# Design review: a minibinder for a bacterial dioxygenase

The site on this bacterial phytanoyl-CoA dioxygenase family protein is built almost entirely from loops, where hydrophobic side chains sit among glycines and acidic residues. A helical binder has to fit this irregular surface and shield its nonpolar parts from water without burying polar groups that have no partner.

Target sequence: MTCGTVQRDCVNRRTSGNTSGKGTGARWKTRSRHPSSLQEDALLVPEGPRAFQVKPEAEAMIDVDAASVVSEFPGELSEEHLAQFEEFGYLAFENVLNADEVEAANSALTEITVGLLERAKRGEARITTREDATRNYAGVQVIDPELNYGIHFEAGIDPLSMDPWVAETKFRKLHGYHQAHPVFVHLATEHPNIVGPMAKVIGEEVILKAEMALSKPPFIGSEKPWHQDNAYFNWLPLEKVATAWIALDDATIENGCMHVLPGGHKLGALRHHHTIDCEILPDRFDRSQGVAIPMKAGAVMFFSAMLPHQTPPNITAERRRALQFQYRGETTVQVSKEEFGEVFSEVDGTPASCALAYENG

Starting binder, 74 residues: MTLLTITPEDNGKTMSQLLAAFFQKFEARDDLTPEERREAAEDFFEQLAEHARETGLFTEEQVARLAAAYLKTL

Predicted complex (target, then binder):
Amino acid sequence: MTCGTVQRDCVNRRTSGNTSGKGTGARWKTRSRHPSSLQEDALLVPEGPRAFQVKPEAEAMIDVDAASVVSEFPGELSEEHLAQFEEFGYLAFENVLNADEVEAANSALTEITVGLLERAKRGEARITTREDATRNYAGVQVIDPELNYGIHFEAGIDPLSMDPWVAETKFRKLHGYHQAHPVFVHLATEHPNIVGPMAKVIGEEVILKAEMALSKPPFIGSEKPWHQDNAYFNWLPLEKVATAWIALDDATIENGCMHVLPGGHKLGALRHHHTIDCEILPDRFDRSQGVAIPMKAGAVMFFSAMLPHQTPPNITAERRRALQFQYRGETTVQVSKEEFGEVFSEVDGTPASCALAYENG
Amino acid sequence: MTLLTITPEDNGKTMSQLLAAFFQKFEARDDLTPEERREAAEDFFEQLAEHARETGLFTEEQVARLAAAYLKTL
């Protein structure tokens, strides 16, 4: 396991003797796509298991059964929850949003997406198409000229050739949109069940860094390969950046639910390269240790920006929508790409972000 | 009936990218009968399975599950 200059210190602490019941040891170019803007733009980890129960040990092993639990949202995070976040790198809860809130979010997504596509058909939106094989975001992008939020489509989809209500069902990603609708202003910046837990796991007041809506359309919804979100960012310190992933449809293995590497946030920066998207090199961790985390609509996963995660393709007849709100602690500082690459790097000093992660920055 | 032919120039594309290209052509053909639509989809899934076999970028099992799910919608 390797780590850059800052990560080298973290990696050196990955001894088999770390913490009992807490602290997890450790356990646990072709074409493709992603963006966020930078001055920020963003696209983003064996020992033998045991048969049984709690984490009894200070060792590196991750209890897969405990790591796969999605529990009822407690309203407020306890010290045990914070210890679990420290150990696994994530927490997942059911019923964080109620059914009315899920419906309001889905209706708001449709409203702003269809509205922007209608304006695009009238020549009142900016349209770009990326065909360059070296870019993450191959495909059409439709951008609101006033607020600069954008809808991204898979390669091969022409949203202007179809009814906006049909095109809305085929988007891959919406980004930068929270100011476009009061539902998202509330959810991303005010909602106590989202902002409260984020502040607890980051350990200070938080600022919304970026927001996305991630849709996997029926049948064509592409995978998002294994990555760490910090591969797309440039805020320090690394541990004060985290994400809320909010299911707006039931997320299953078949339609592209979250898969995580429990405890993988402790592996430090893992080298990313560009394939269909920026992804962790295949030999950096054992992918068989990944755990699927199915979640019902209204569930939320809170996770560290160092946590390796991925989502498989949607092979079902129904779309799978999720919101993703990325937060930074208020004391974090934004640094240059070069300075960030010195911190988010492997032990040999190689920057761990792929080149395309910085393109929109 | 063939609406899209997969060629070696497509070797770097994902299953989802190939499928999106097919559906763009498929949805533009409002003149097709239900039988013709099924035939076009079956032809494409046969090509997609062969492409999976030739490239290894995705598996024939993934194609079979996708085809089964999609053909139920026709």
């Amino acid at each position: 396991m390797t780590c850059g200059t800052v990560q080298r210190d973290c990696v050196n602490r990955r001894t088999s003797g770390n913490t009992s019941g807490k602290g997890t040891g450790a356990r646990w170019k072709t074409r493709s796509r992603h963006p966020s803007s930078l001055q920020e733009d963003a696209l983003l980890v064996p020992e033998g298991p045991r048969a049984f129960q709690v984490k009894p040990e200070a060792e590196a092993m991750i209890d897969v059964d405990a790591a796969s639990v999605v529990s009822e949202f407690p309203g407020e995070l306890s010290e045990e929850h914070l210890a679990q976040f420290e150990e696994f790198g994530y927490l997942a809860f059911e019923n964080v949003l109620n059914a009315d809130e899920v419906e309001a979010a889905n209706s708001a997504l449709t409203e702003i997406t269809v509205g922007l596509l209608e304006r695009a058909k009238r020549g009142e939106a900016r349209i770009t198409t990326r065909e360059d094989a070296t870019r993450n975001y191959a495909g059409v992008q439709v951008i609101d000229p006033e607020l600069n939020y954008g809808i991204h489509f898979e390669a091969g989809i022409d949203p202007l050739s179809m009814d906006p209500w049909v095109a809305e069902t085929k988007f891959r990603k919406l980004h930068g949109y929270h100011q476009a609708h009061p539902v998202f202003v509330h959810l991303a910046t005010e909602h106590p069940n989202i902002v409260g837990p984020m502040a607890k796991v980051i350990g200070e007041e938080v600022i919304l860094k970026a927001e996305m809506a991630l849709s996997k359309p029926p049948f064509i919804g592409s995978e998002k390969p294994w990555h760490q979100d910090n591969a797309y960012f440039n805020w320090l310190p690394l541990e004060k950046v985290a994400t809320a992933w909010i299911a707006l449809d039931d997320a299953t293995i078949e339609n592209g639910c979250m898969h995580v590497l429990p405890g993988g946030h402790k592996l430090g920066a893992l080298r990313h390269h560009h394939t269909i998207d920026c992804e962790i090199l295949p030999d950096r961790f054992d992918r068989s240790q990944g755990v699927a985390i199915p979640m019902k609509a209204g569930a939320v996963m809170f996770f560290s920006a160092m946590l390796p995660h991925q989502t498989p393709p949607n092979i079902t007849a129904e779309r799978r929508r999720a919101l993703q709100f990325q937060y930074r602690g208020e004391t974090t500082v934004q640094v240059s790409k070069e300075e960030f690459g010195e911190v988010f790097s492997e032990v040999d000093g190689t920057p761990a972000s792929c080149a395309l992660a910085y393109e929109n920055g | 009936m063939t609406l899209l032919t997969i060629t070696p120039e497509d070797n770097g594309k994902t299953m989802s990218q190939l499928l999106a290209a097919f559906f763009q052509k498929f949805e533009a053909r409002d003149d097709l009968t239900p039988e013709e639509r099924r035939e076009a989809a079956e032809d494409f899934f046969e090509q997609l399975a062969e492409h999976a076999r030739e490239t290894g970028l995705f598996t024939e099992e993934q194609v079979a599950r996708l085809a089964a799910a999609y053909l139920k919608t026709l």

Every structure and binding effect here is computed, and none is measured. The starting design has no reliably predicted pose on the target. Each variant is made from the running best, and residues belong to the binder unless marked as the target's.

## Helices 1 and 3 and the loop at position 57

Relative to the starting design, S16V+Q24S+E27M is predicted to bind less well. All three mutations lie in helix 1. Neither design docks reliably, so no contacts explain the difference.

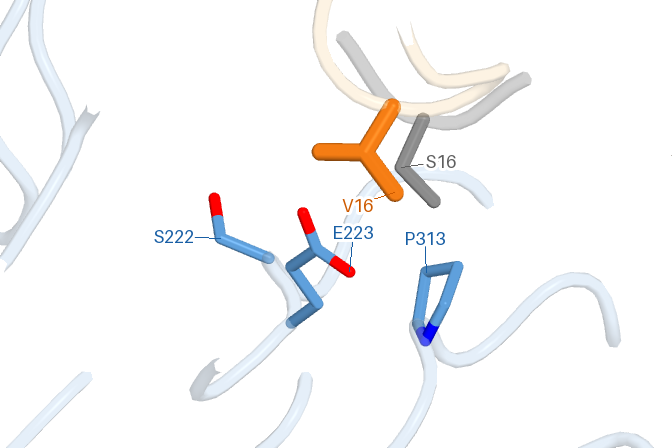
S16V is overlaid near target S222, E223 and P313, with the old side chain gray, the new one orange and target residues blue. Only one of the repeated predictions is pictured each time, with dashes for its possible hydrogen bonds; the text goes by what most predictions agree on, which may be fewer bonds.

In the E27Q+L66P variant, predicted recognition of the target is poorer than in the running best. Proline may disturb helix 3, but the pose remains uncertain, and that effect cannot be separated from removing a charge in helix 1.

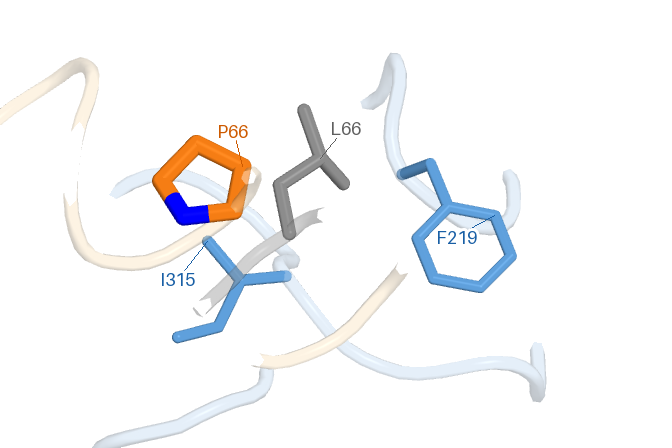
L66P is shown with target F219 and I315.

Benchmarked against the running best, Q17E+A69Y+Y70L ranks lower for predicted binding. It adds an acid to helix 1 and shifts an aromatic ring along helix 3, again with no dependable interface to interpret.

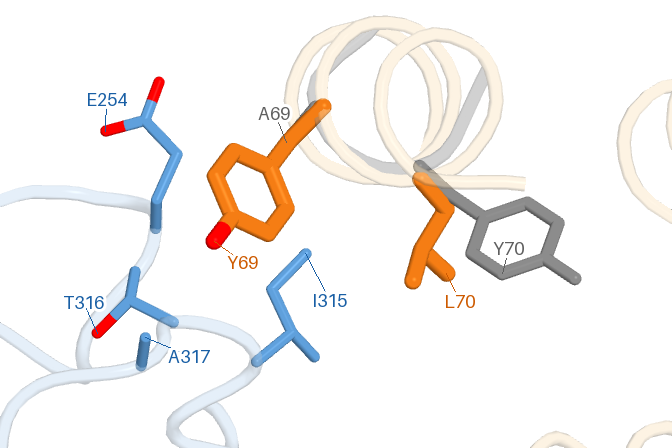
A69Y+Y70L is overlaid near target E254, I315, T316 and A317.

For L19M+L57R, the computed effect on binding is strongly favorable. A defined pose emerges, with M19 in helix 1 resting against target F219 and I220, while loop residue R57 only grazes target T275 and I276. Flexible methionine may fit this hydrophobic pair better than branched leucine, although neither mutation is tested alone. Both carry forward.

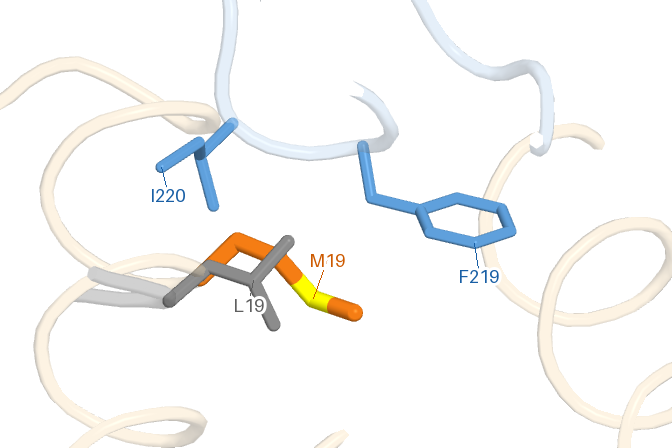
L19M is shown with target F219 and I220.

## The face of helix 1 around position 20

M19Y+A20W+Q24N greatly weakens predicted binding. In the running best, M19 meets target F219 and I220, A20 lies against target I220, and Q24 hydrogen-bonds to the backbone of target G156. The variant has no reliable pose, perhaps because two large neighboring rings crowd this face.

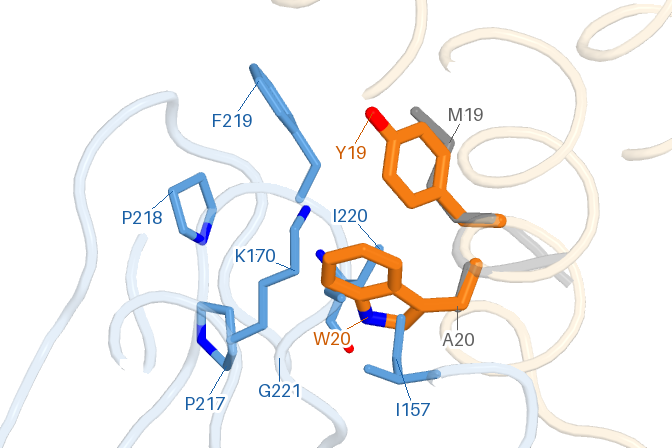
M19Y+A20W is overlaid near target I157, K170, F219 and I220.

For M15L+A20L+R65T, the predicted verdict is beneficial. L20 keeps alanine's contact with target I220 and also reaches target I157, plausibly filling nonpolar space between two loops. In helix 3, T65 trades a salt bridge with target E254 for packing against target I315. Position 15 stays peripheral, brushing target I315 but no longer target P313. The gain comes even though E27 also loses its salt bridge to target K170. All three mutations join the running best.

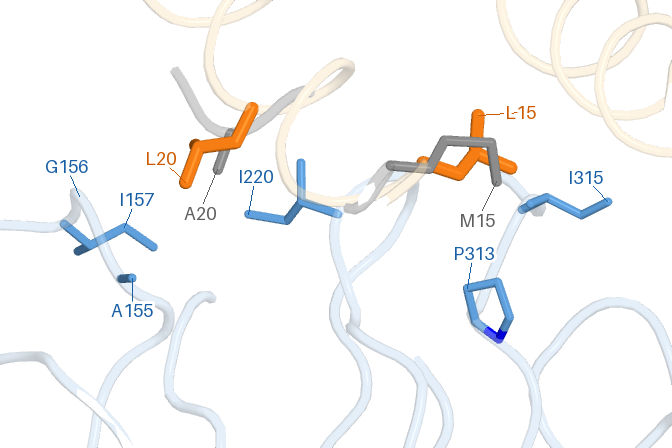
M15L+A20L is shown with target I157, I220, P313 and I315.

## Backbone contacts and the face of helix 3

With Q24Y+L66S+A69K, modelled binding deteriorates sharply relative to the running best. Beforehand, Q24 bonds to target G156, L66 sits against target F219 and I315, and A69 skims target F219, I315 and T316. Afterward, the binder cannot be placed reliably. Polar groups beside this hydrophobic patch are a plausible cause, as is losing the amide at 24.

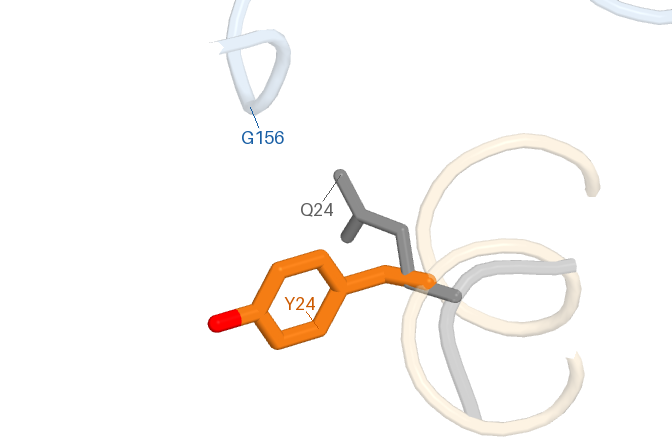
Q24Y is shown with target G156.

In the L66Y variant, predicted recognition is far poorer than in the running best. This mutation alone leaves the pose undefined. The space leucine occupies against target F219 and I315 probably suits a compact aliphatic group better than a long ring bearing a hydroxyl.

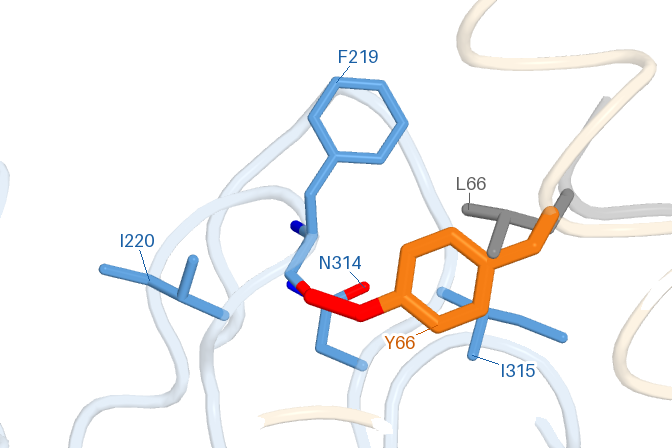
L66Y is shown with target F219, I220, N314 and I315.

Against the running best, S16I+A69L ranks far lower for computed binding. S16 had nestled against target I220 and S222 and hydrogen-bonded to the backbone of target G221, while A69 made only glancing contacts. No dependable pose remains, suggesting that one or both positions lack room, or that serine's hydrogen bond matters.

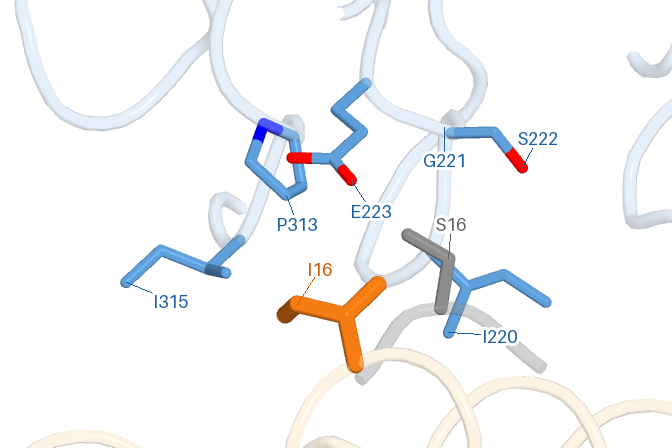
S16I is shown with target I220, G221 and S222.

For F23H+Y70N, the expected effect on binding is strongly unfavorable. F23 had no persistent target contact, whereas Y70 lay against target F219. The pose becomes uncertain, possibly because small, polar asparagine cannot replace that packing, though histidine at 23 may contribute.

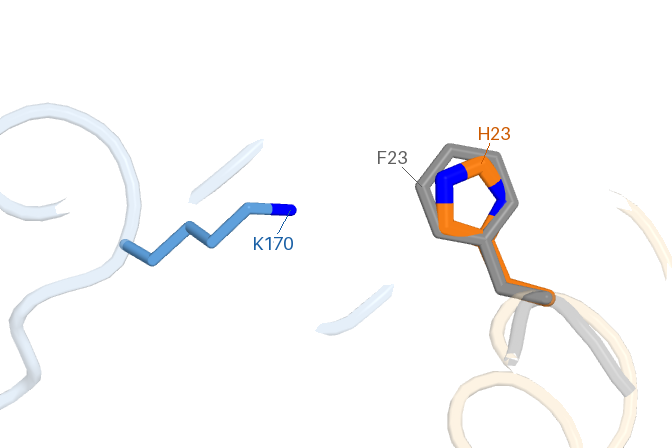
F23H is overlaid near target K170.

L15V+Q24R+T65L greatly weakens modelled binding. Here a pose survives: V15 meets target P313 instead of brushing target I315, and L65 contacts target I315 as threonine did. R24 still touches target G156 but lacks glutamine's backbone hydrogen bond. That loss is the most visible explanation, though it is not isolated.

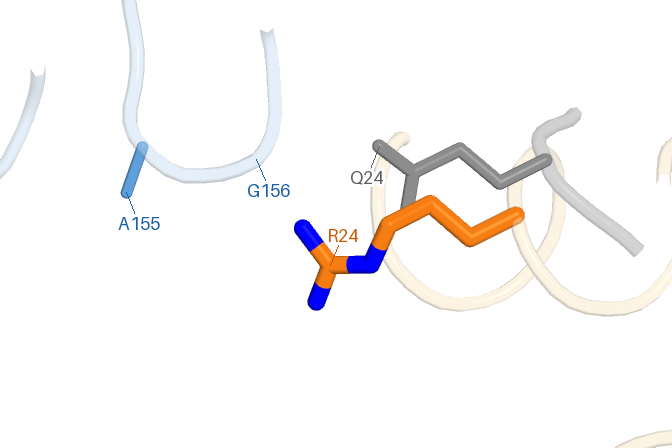
Q24R is shown with target A155 and G156.

For Q17E+E27N+L66H, the computed verdict is highly detrimental, and the binder no longer docks reliably. Q17 had only grazed target I276, and E27 had no lasting partner. Suspicion therefore falls on polar histidine replacing leucine against target F219 and I315.

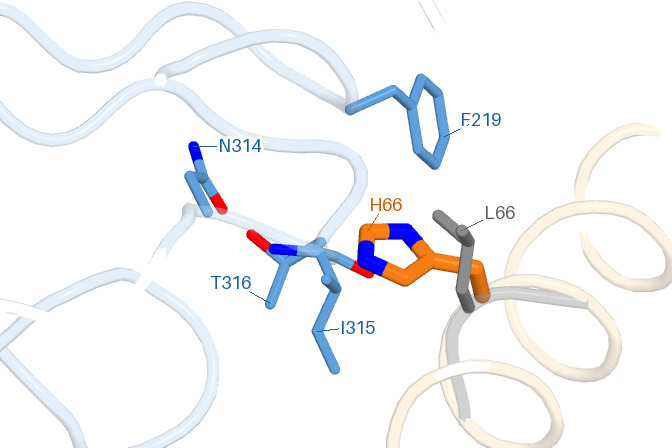
L66H is overlaid near target F219, N314, I315 and T316.

With Q24N+Q62N, predicted binding persists essentially unchanged. N24 retains the hydrogen bond to target G156, suggesting that either amide can serve. N62 rests against target I315, where glutamine lightly touched target P313 and I315. The running best keeps both glutamines.

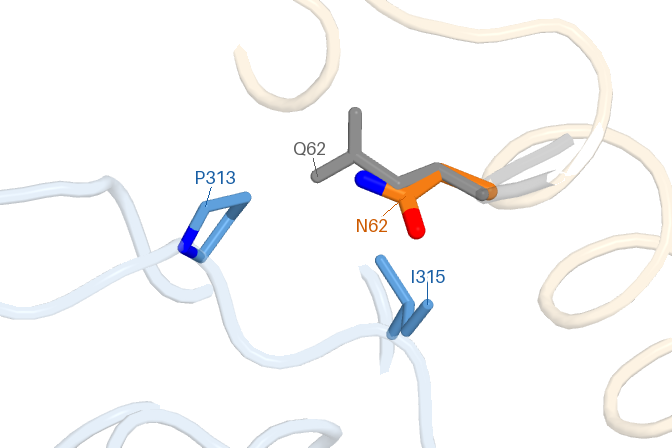
Q62N is shown with target P313 and I315.

## Around the target's F219 loop

In the T14G+Y70I variant, modelled recognition is far poorer than in the running best. Glycine reduces the packing of loop position 14 against target I276 to a light touch. I70 still meets target F219, but T73 loses its own contact with that ring. Thinner packing at either place could explain the decline.

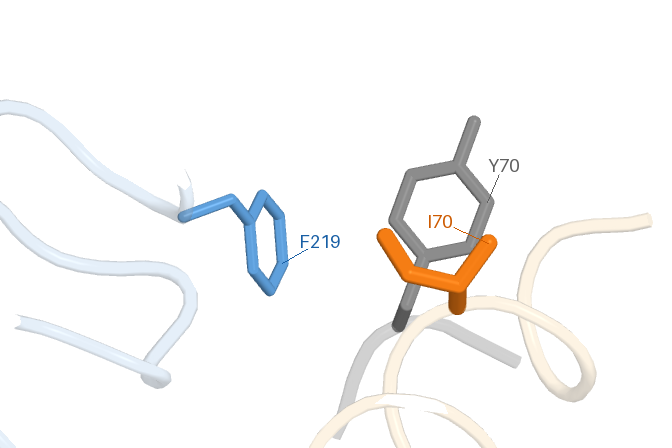
Y70I is shown with target F219.

Benchmarked against the running best, F23I ranks higher for predicted binding. Isoleucine lightly touches target F219 and I220, where phenylalanine made no consistent contact. Such slight contacts explain the gain only partly, and a better fit of helix 1 is another possibility. The mutation is carried forward.

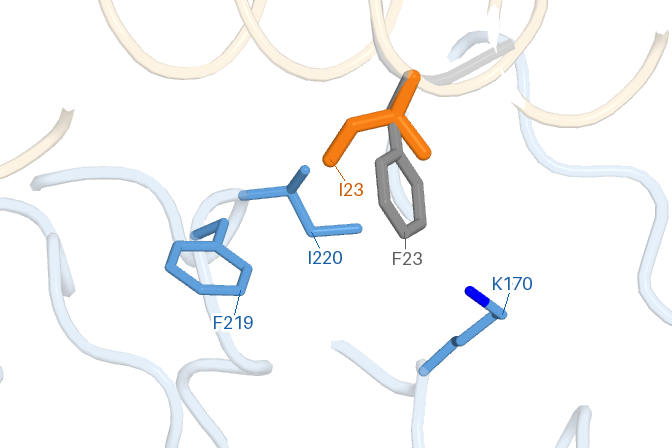
F23I is shown with target K170, F219 and I220.

S16Y+T65H+A69I severely weakens predicted binding and leaves no trustworthy pose. It enlarges three small residues: S16, bonded to target G221; T65, against target I315; and A69, skimming target F219 and I315 through A317. Crowding is a reasonable inference, consistent with S16I+A69L.

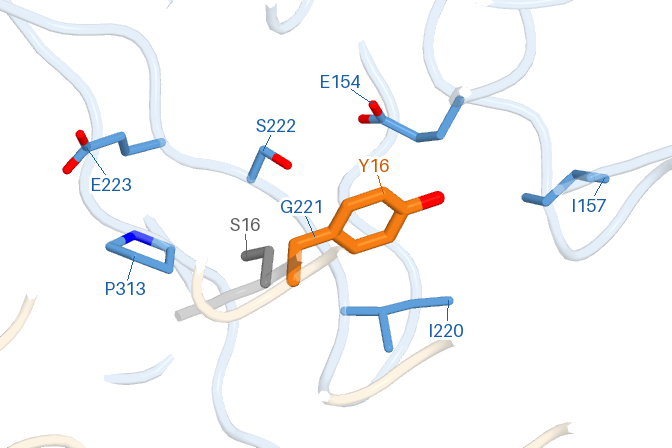
S16Y is shown with target I157, I220, G221, S222 and E223.

## The whole interface

The best design overall is M15L+L19M+A20L+F23I+L57R+R65T. It has a confidently modelled interface and is predicted to bind far better than the start.

Final sequence: MTLLTITPEDNGKTLSQLMLAFIQKFEARDDLTPEERREAAEDFFEQLAEHARETGRFTEEQVATLAAAYLKTL

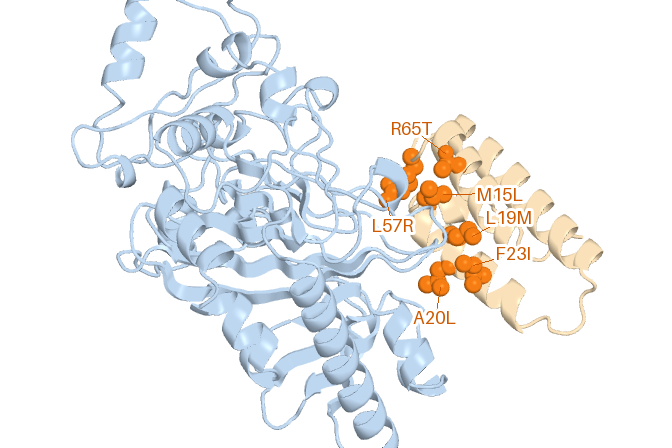
The final complex shows the target in pale blue and the binder in pale orange, with side chains that differ from the start as orange spheres.

The predictions favor two helices covering the target's hydrophobic loops. Helix 1 uses medium-sized nonpolar side chains, with M19 on target F219, L20 across target I157 and I220, and I23 alongside. Helix 3 places L66 against target F219 and I315, Y70 and T73 against target F219, and Q62 and T65 against target I315. Loop residue T14 covers target I276. Single mutations support leucine over tyrosine at 66 and isoleucine over phenylalanine at 23, while the other preferences rest on combined changes or modelled contacts.

The favored polar contacts go to the backbone: serine at 16 bonds to target G221, and an amide at 24 to target G156. Salt bridges to target E254 and K170 appear dispensable. The predictions favor keeping 16 and 69 small and 70 aromatic, and avoiding proline or polar residues at 66, paired large rings at 19 and 20, and replacements that remove the amide at 24.